Nanobody variants against a barstar domain protein

An aspartate in one loop of the target stands out at this site, cradled by hydrogen bonds from the backbone of the nanobody's CDR2. The target is a barstar (barnase inhibitor) domain-containing protein from Flavobacteriaceae. All structures and binding outcomes here are computational estimates, and none has been measured.

Target sequence: MKDKPISKNSKRKIFINGNICHNREDFWNAYTKEIDPESAKHFGKNLDAFNDAISAAGPGYPGECTIEITGTENLNKIFGTENFQYIIELLTKADFVDLITQEN

Starting nanobody: ELQLVESGGGLVQAGGSLTVSCAASGSGFLIFKGGWSRQAPGKERELVAEIGAQGRIRYADTVKGRFTISRDNAKNTLYLQMNSLKPEDTAMYYCAAHGVNMRTFVVSTYWGQGTQVTVSG

Folding the sequences together gives this model.
Amino acid sequence: MKDKPISKNSKRKIFINGNICHNREDFWNAYTKEIDPESAKHFGKNLDAFNDAISAAGPGYPGECTIEITGTENLNKIFGTENFQYIIELLTKADFVDLITQEN
Amino acid sequence: ELQLVESGGGLVQAGGSLTVSCAASGSGFLIFKGGWSRQAPGKERELVAEIGAQGRIRYADTVKGRFTISRDNAKNTLYLQMNSLKPEDTAMYYCAAHGVNMRTFVVSTYWGQGTQVTVSG
């Protein structure tokens, strides 16, 4: 038996409960708790820093993982639709990140 | 909803080449990962190749070096170029797309109906 068709065996899971977020900082704090501590150490916790992280694989880059975000309805209200769409778009640009979402 | 239509399957001799394609249609979705899987009769579906939003690619060991996945973002079309085909490559080939509805932020995986590739020895 060889169950290794594609190298995904080290896939870790990042879970962000958006339902308990009250502001943007709560979201960024939840995110940084879930990523590699070395990467999180220098992450600026804002949209510009997140864009930089994704684009250059710098501080704040999530790495190869599954990201599950619950409470997207609440997060949309917190960030506003334009900004939350941008967050989602950036997450989709991180290759081999699997994204799972739930409205509540 | 996002719809996927495969095409390009057929009968080919061992050693030959074939390209299958998958066209995605639908509005309001951002597709962030695409891939090809295959299923031969009596076997489990296996992932063959996948390509991420920025072009990072992974292949199953059994097809590496012979198959090439690519994407045309302007056409929302995914391709699988299959070279040096072997009888064991005979299968129904399915494309998959992972997309997010940018209005509701719901993420889903969409599958096509499949296209048959038959490699005769």

Numbering runs sequentially along each chain and follows no antibody scheme. Every replacement is in the binder, and each variant is built on and compared with the template, the best design so far.

1. Isoleucine goes in place of Phe32 in CDR1, and tyrosine in place of Phe105 in CDR3. Phe32 rests on target Thr92 and Leu99, while Phe105 sits among target Asn76, Phe84, Gln85 and Ile88. If both are applied, predicted binding goes down sharply. No reliable pose emerges, and the loss cannot be assigned to either replacement.

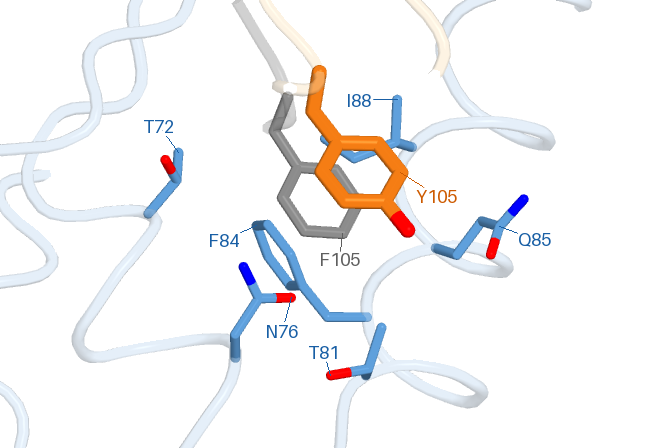
Tyrosine (orange) in place of Phe105 (gray), with target residues including Asn76, Phe84 and Ile88 in blue. The close-ups each come from a single predicted structure, whose polar contacts are dashed; only those that persist from model to model count as bonds in the text.

2. Glutamine goes in place of Phe32, removing the ring that lies against target Thr92 and Leu99. The change seems to help predicted binding, and this variant becomes the template. Gln32 keeps the Thr92 contact and hydrogen-bonds to the backbone of target Val97. The pose shifts, moving binder Val100 from target Ile88 to Thr92. An amide probably suits this spot because it can pair with exposed strand backbone, which a phenyl ring cannot.

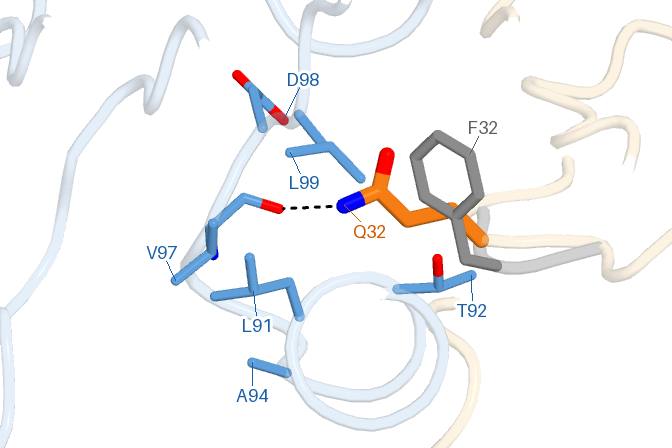
Glutamine in place of Phe32, near target Thr92, Val97 and Leu99.

3. CDR1 takes asparagine in place of both Leu30, which leans on target Glu89, and Gly34, which grazes target Ile6. With these, the binder is expected to bind about as tightly, and the template stays. Asn30 meets target Thr92, Asn34 has no steady partner, and binder Gln32 and Met102 gain some packing. Either both positions are tolerant or their effects cancel.

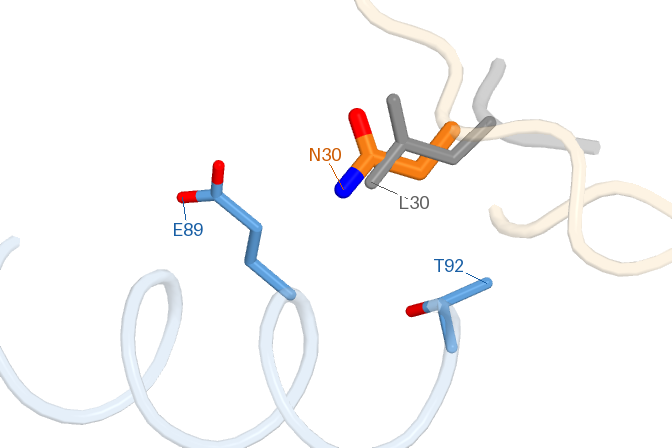
Asparagine in place of Leu30, beside target Glu89 and Thr92.

4. Leucine goes in place of Lys33, a CDR1 residue that forms a salt bridge with target Asp98 and lies near the like charge of target Lys11. Computed binding comes out far weaker than for the template. Leu33 finds no lasting contact, and despite some new contacts elsewhere, hydrogen bonds disappear from binder Gln32 to target Val97 and from binder Gly55 and Arg56 to target Asp95. The salt bridge likely helps hold both loops in position.

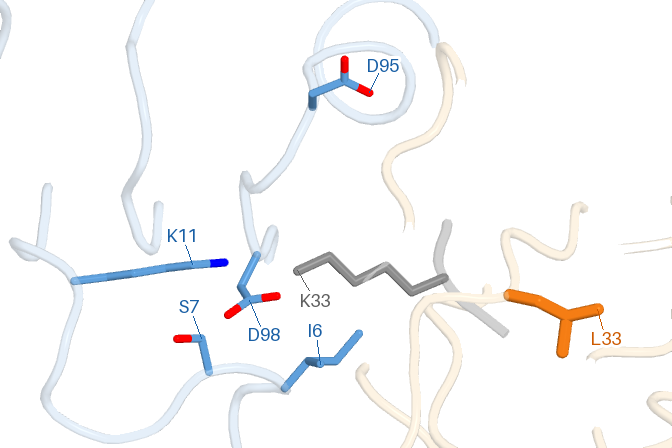
Leucine in place of Lys33, with target Lys11, Asp95 and Asp98.

5. CDR3 takes asparagine in place of Thr104, which brushes target Thr72 and Glu103, and tyrosine in place of Phe105, the ring against target Phe84 and Ile88. For this pair, the model expects binding to fall steeply. The complex has no dependable pose. Both variants carrying Tyr105 fare badly, which suggests that its hydroxyl fits poorly, but neither isolates it.

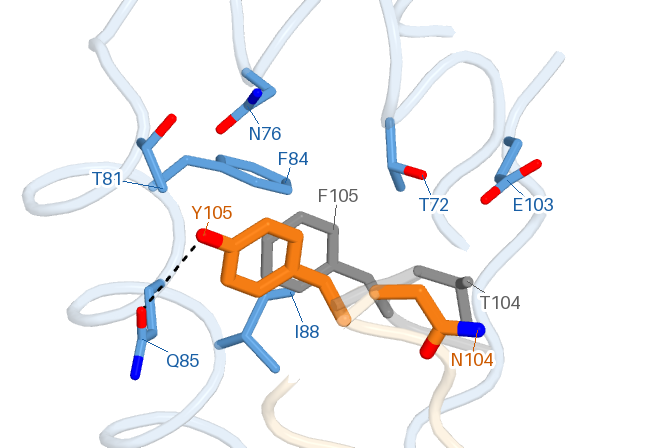
Asparagine in place of Thr104 and tyrosine in place of Phe105, with target Thr72, Phe84, Ile88 and Glu103.

6. Serine goes in place of Val100, the CDR3 residue now resting on target Thr92. If this is applied, modelled binding goes far down. No trustworthy pose is available to inspect. Valine plausibly supplies nonpolar cover for the target helix that the smaller, polar serine cannot.

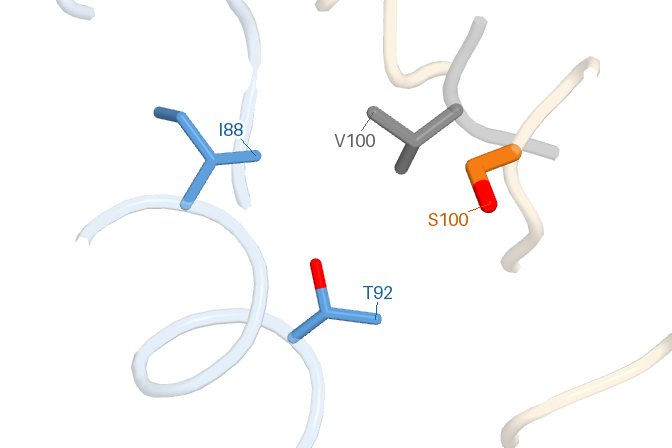
Serine in place of Val100, near target Ile88 and Thr92.

7. Leucine goes in place of Phe105, whose ring touches target Asn76, Phe84, Gln85 and Ile88 and whose backbone bonds to target Thr101. The change seems to hurt predicted binding badly. Leu105 keeps these contacts except Asn76, but the pose shifts, and packing is lost between binder Met102 and target Ile88 and between binder Val107 and target Thr101. Hydrophobicity alone appears insufficient here, so the ring's size and flatness probably matter.

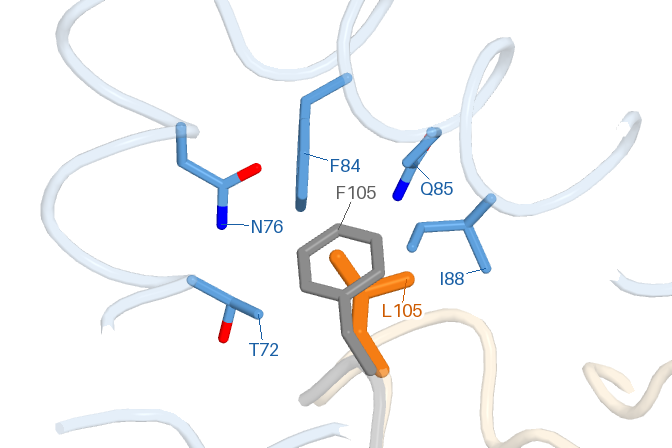
Leucine in place of Phe105, among target Asn76, Phe84, Gln85 and Ile88.

8. Arginine goes in place of Thr104, which only skims target Thr72 and Glu103. With it, the binder is expected to bind much less tightly. The model cannot place the binder with confidence, and the old contacts do not explain the loss. The short, branched threonine may help shape CDR3.

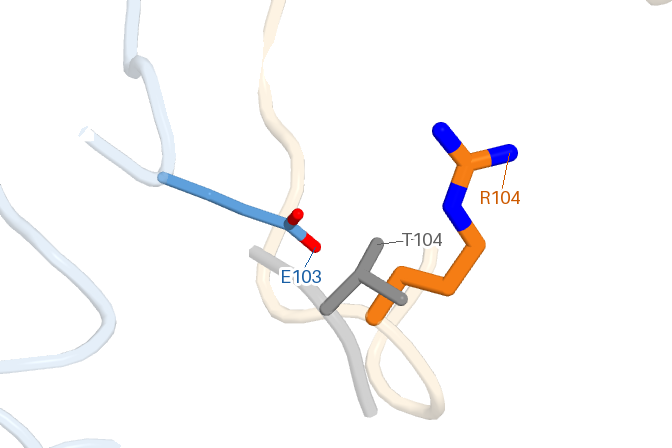
Arginine in place of Thr104, with target Glu103.

9. Isoleucine goes in place of Gln54 in CDR2, and histidine in place of Phe105. Gln54 touches and hydrogen-bonds to target Lys93 and Asp95, while Phe105 occupies the helical patch around target Phe84. Predicted binding comes out far weaker than for the template. No settled pose results. Losing the glutamine amide or putting a polar ring in that patch could each be responsible.

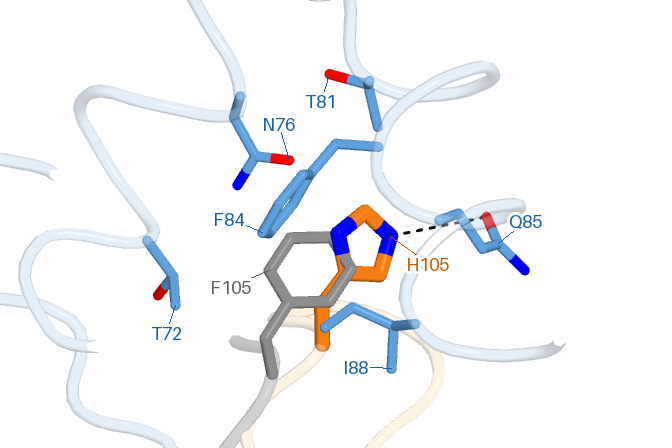
Histidine in place of Phe105, with target Asn76, Phe84 and Ile88.

10. Arginine goes in place of Ala53, a CDR2 residue that touches target Lys93 and bonds through its backbone to target Asp95. For this replacement, the model expects binding to hold, and the template is unchanged. Arg53 keeps those contacts and adds hydrogen bonds to target Thr92 and the Glu89 backbone, but the pose shifts and binder Val100 leaves Thr92. The gains and the loss may offset each other.

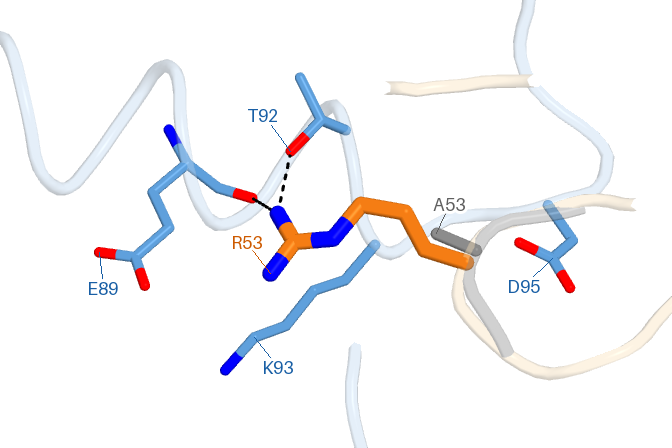
Arginine in place of Ala53, beside target Glu89, Thr92, Lys93 and Asp95.

11. Tyrosine goes in place of Thr109, which sits late in CDR3, touching and hydrogen-bonding to target Asp3. If it is applied, binding is predicted to drop a long way. No convincing pose forms. The bulky ring probably cannot reproduce threonine's close fit against the target's N-terminal segment.

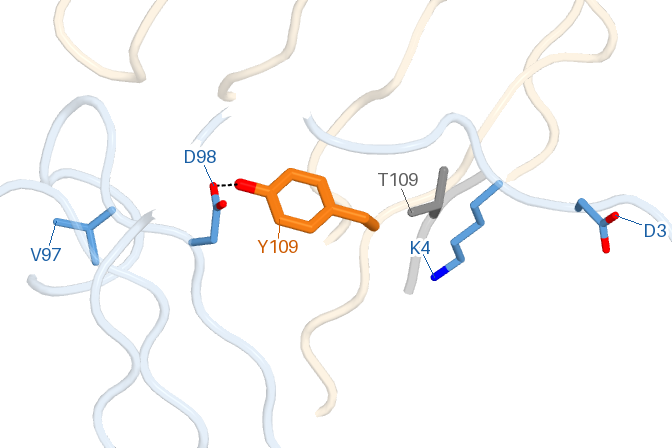
Tyrosine in place of Thr109, with target Asp3, Lys4, Val97 and Asp98.

12. Threonine goes in place of Val107, a CDR3 residue that lies on target Leu99 and Thr101 and bonds to the latter through its backbone. The change seems to help predicted binding greatly, so Thr107 joins Gln32 in the template. Thr107 adds a hydrogen bond to the backbone of target Thr101 and packing against Ile100. Binder Gln32 gains bonds to the target backbone at Leu91 and Leu99, as does binder His98 at Leu99, while binder Met102 loses its bond to target Gln85. Threonine keeps valine's shape, and its hydroxyl likely draws the loop closer to the strand.

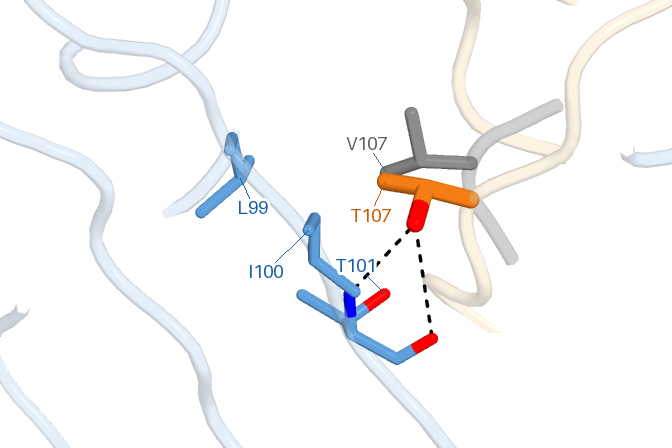
Threonine in place of Val107, along target Leu99, Ile100 and Thr101.

13. Leucine goes in place of Thr107, which spans target Leu99 to Thr101. With leucine, the binder is expected to bind far less tightly. Leu107 retains only the Leu99 packing and its own backbone bond to Thr101. The bonds just gained by binder Gln32 and His98 vanish, though that of Met102 returns. This supports the idea that a compact, hydroxyl-bearing side chain organizes the surrounding network.

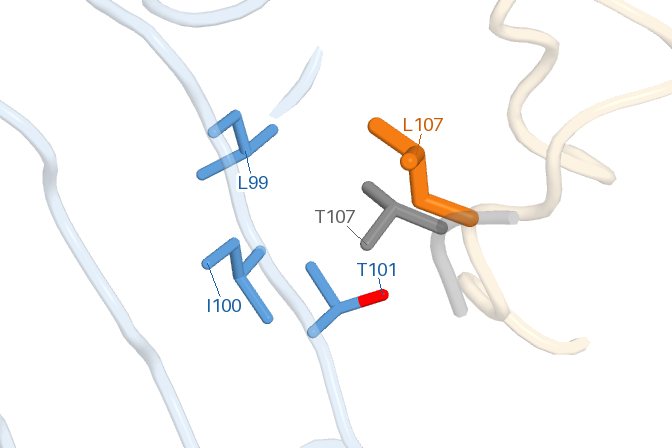
Leucine in place of Thr107, along target Leu99, Ile100 and Thr101.

14. Methionine goes in place of Val106, a CDR3 residue nestled against target Gln102 and Glu103. Modelled binding comes out weaker than for the template. Met106 makes only glancing contact with target Thr101, binder Thr104 loses its backbone bond to target Thr72, and binder Phe105 parts from target Thr81. Branched valine favors an extended backbone and may keep its neighbors aligned.

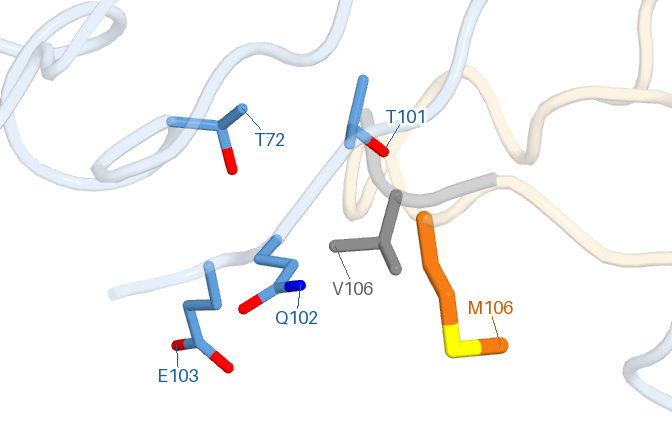
Methionine in place of Val106, with target Thr101, Gln102 and Glu103.

15. Glutamine goes in place of Phe105, which sits on the target helices around Phe84, and asparagine in place of Thr107, which follows the target strand at Leu99 to Thr101. For this pair, the model expects binding to fall heavily. No credible pose remains. Both footholds of CDR3 may be disturbed, though their shares cannot be separated.

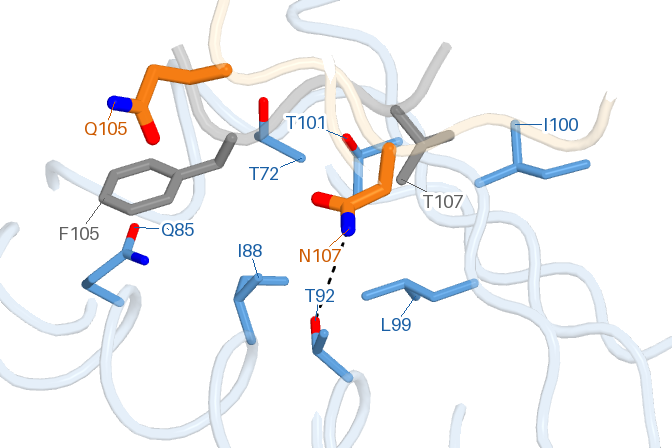
Glutamine in place of Phe105 and asparagine in place of Thr107, with target Gln85, Ile88, Leu99 and Thr101.

16. Arginine goes in place of Lys33, which pairs with target Asp98 and bonds to the Val97 backbone, and asparagine in place of Arg58, a CDR2 residue bonded to target Ser7. If both are applied, predicted binding goes up, and the variant becomes the template. Arg33 keeps the salt bridge and adds packing against target Ile6, while Asn58 has no stable contact. Binder Thr109 gains a backbone bond to target Asp3, although binder Arg45 nears the like charge of target Lys4. The broader side chain at 33 may help, as may removing the charge at 58, but neither is tested alone.

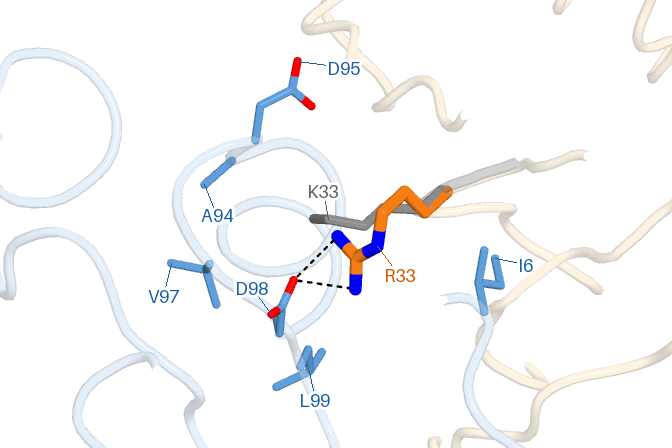
Arginine in place of Lys33, near target Ile6, Val97 and Asp98.

The best design overall is variant 16, which carries Gln32, Arg33, Asn58 and Thr107. It is predicted to bind far better than the start, and its interface is modelled with confidence.

Final nanobody: ELQLVESGGGLVQAGGSLTVSCAASGSGFLIQRGGWSRQAPGKERELVAEIGAQGRINYADTVKGRFTISRDNAKNTLYLQMNSLKPEDTAMYYCAAHGVNMRTFVTSTYWGQGTQVTVSG

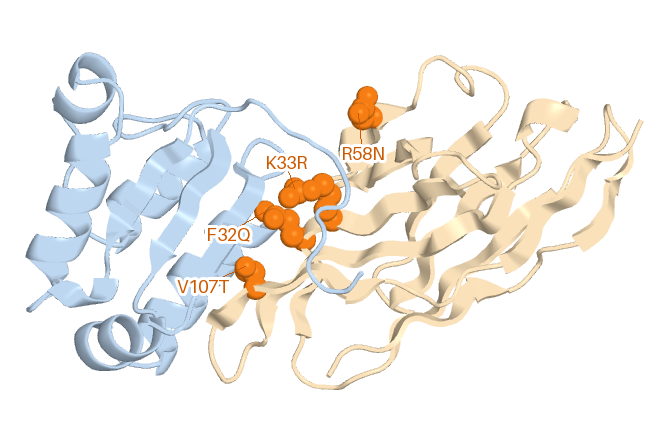
The final complex, with the target pale blue, the binder pale orange and the side chains that differ from the start as orange spheres.

The predictions favor a binder whose CDR3 grips both the target's helices and its neighboring strand. On the helices, that means phenylalanine at binder position 105 and nonpolar valine at 100. Along the strand, it means valine at 106, threonine at 107 and, from CDR1, glutamine at 32, the last two hydrogen-bonding to the target backbone. They also favor a positive side chain at binder position 33 facing target Asp98, a CDR2 backbone wrapped around target Asp95, and threonine at binder position 109 beside target Asp3.

Binder positions 30, 34, 53 and 58 appear more forgiving, although extra contacts alone do not ensure a predicted gain. The predictions argue against removing the charge at 33, putting a small polar residue at 100, giving up the phenyl ring at 105, or placing longer, bulkier side chains at 104, 106, 107 and 109.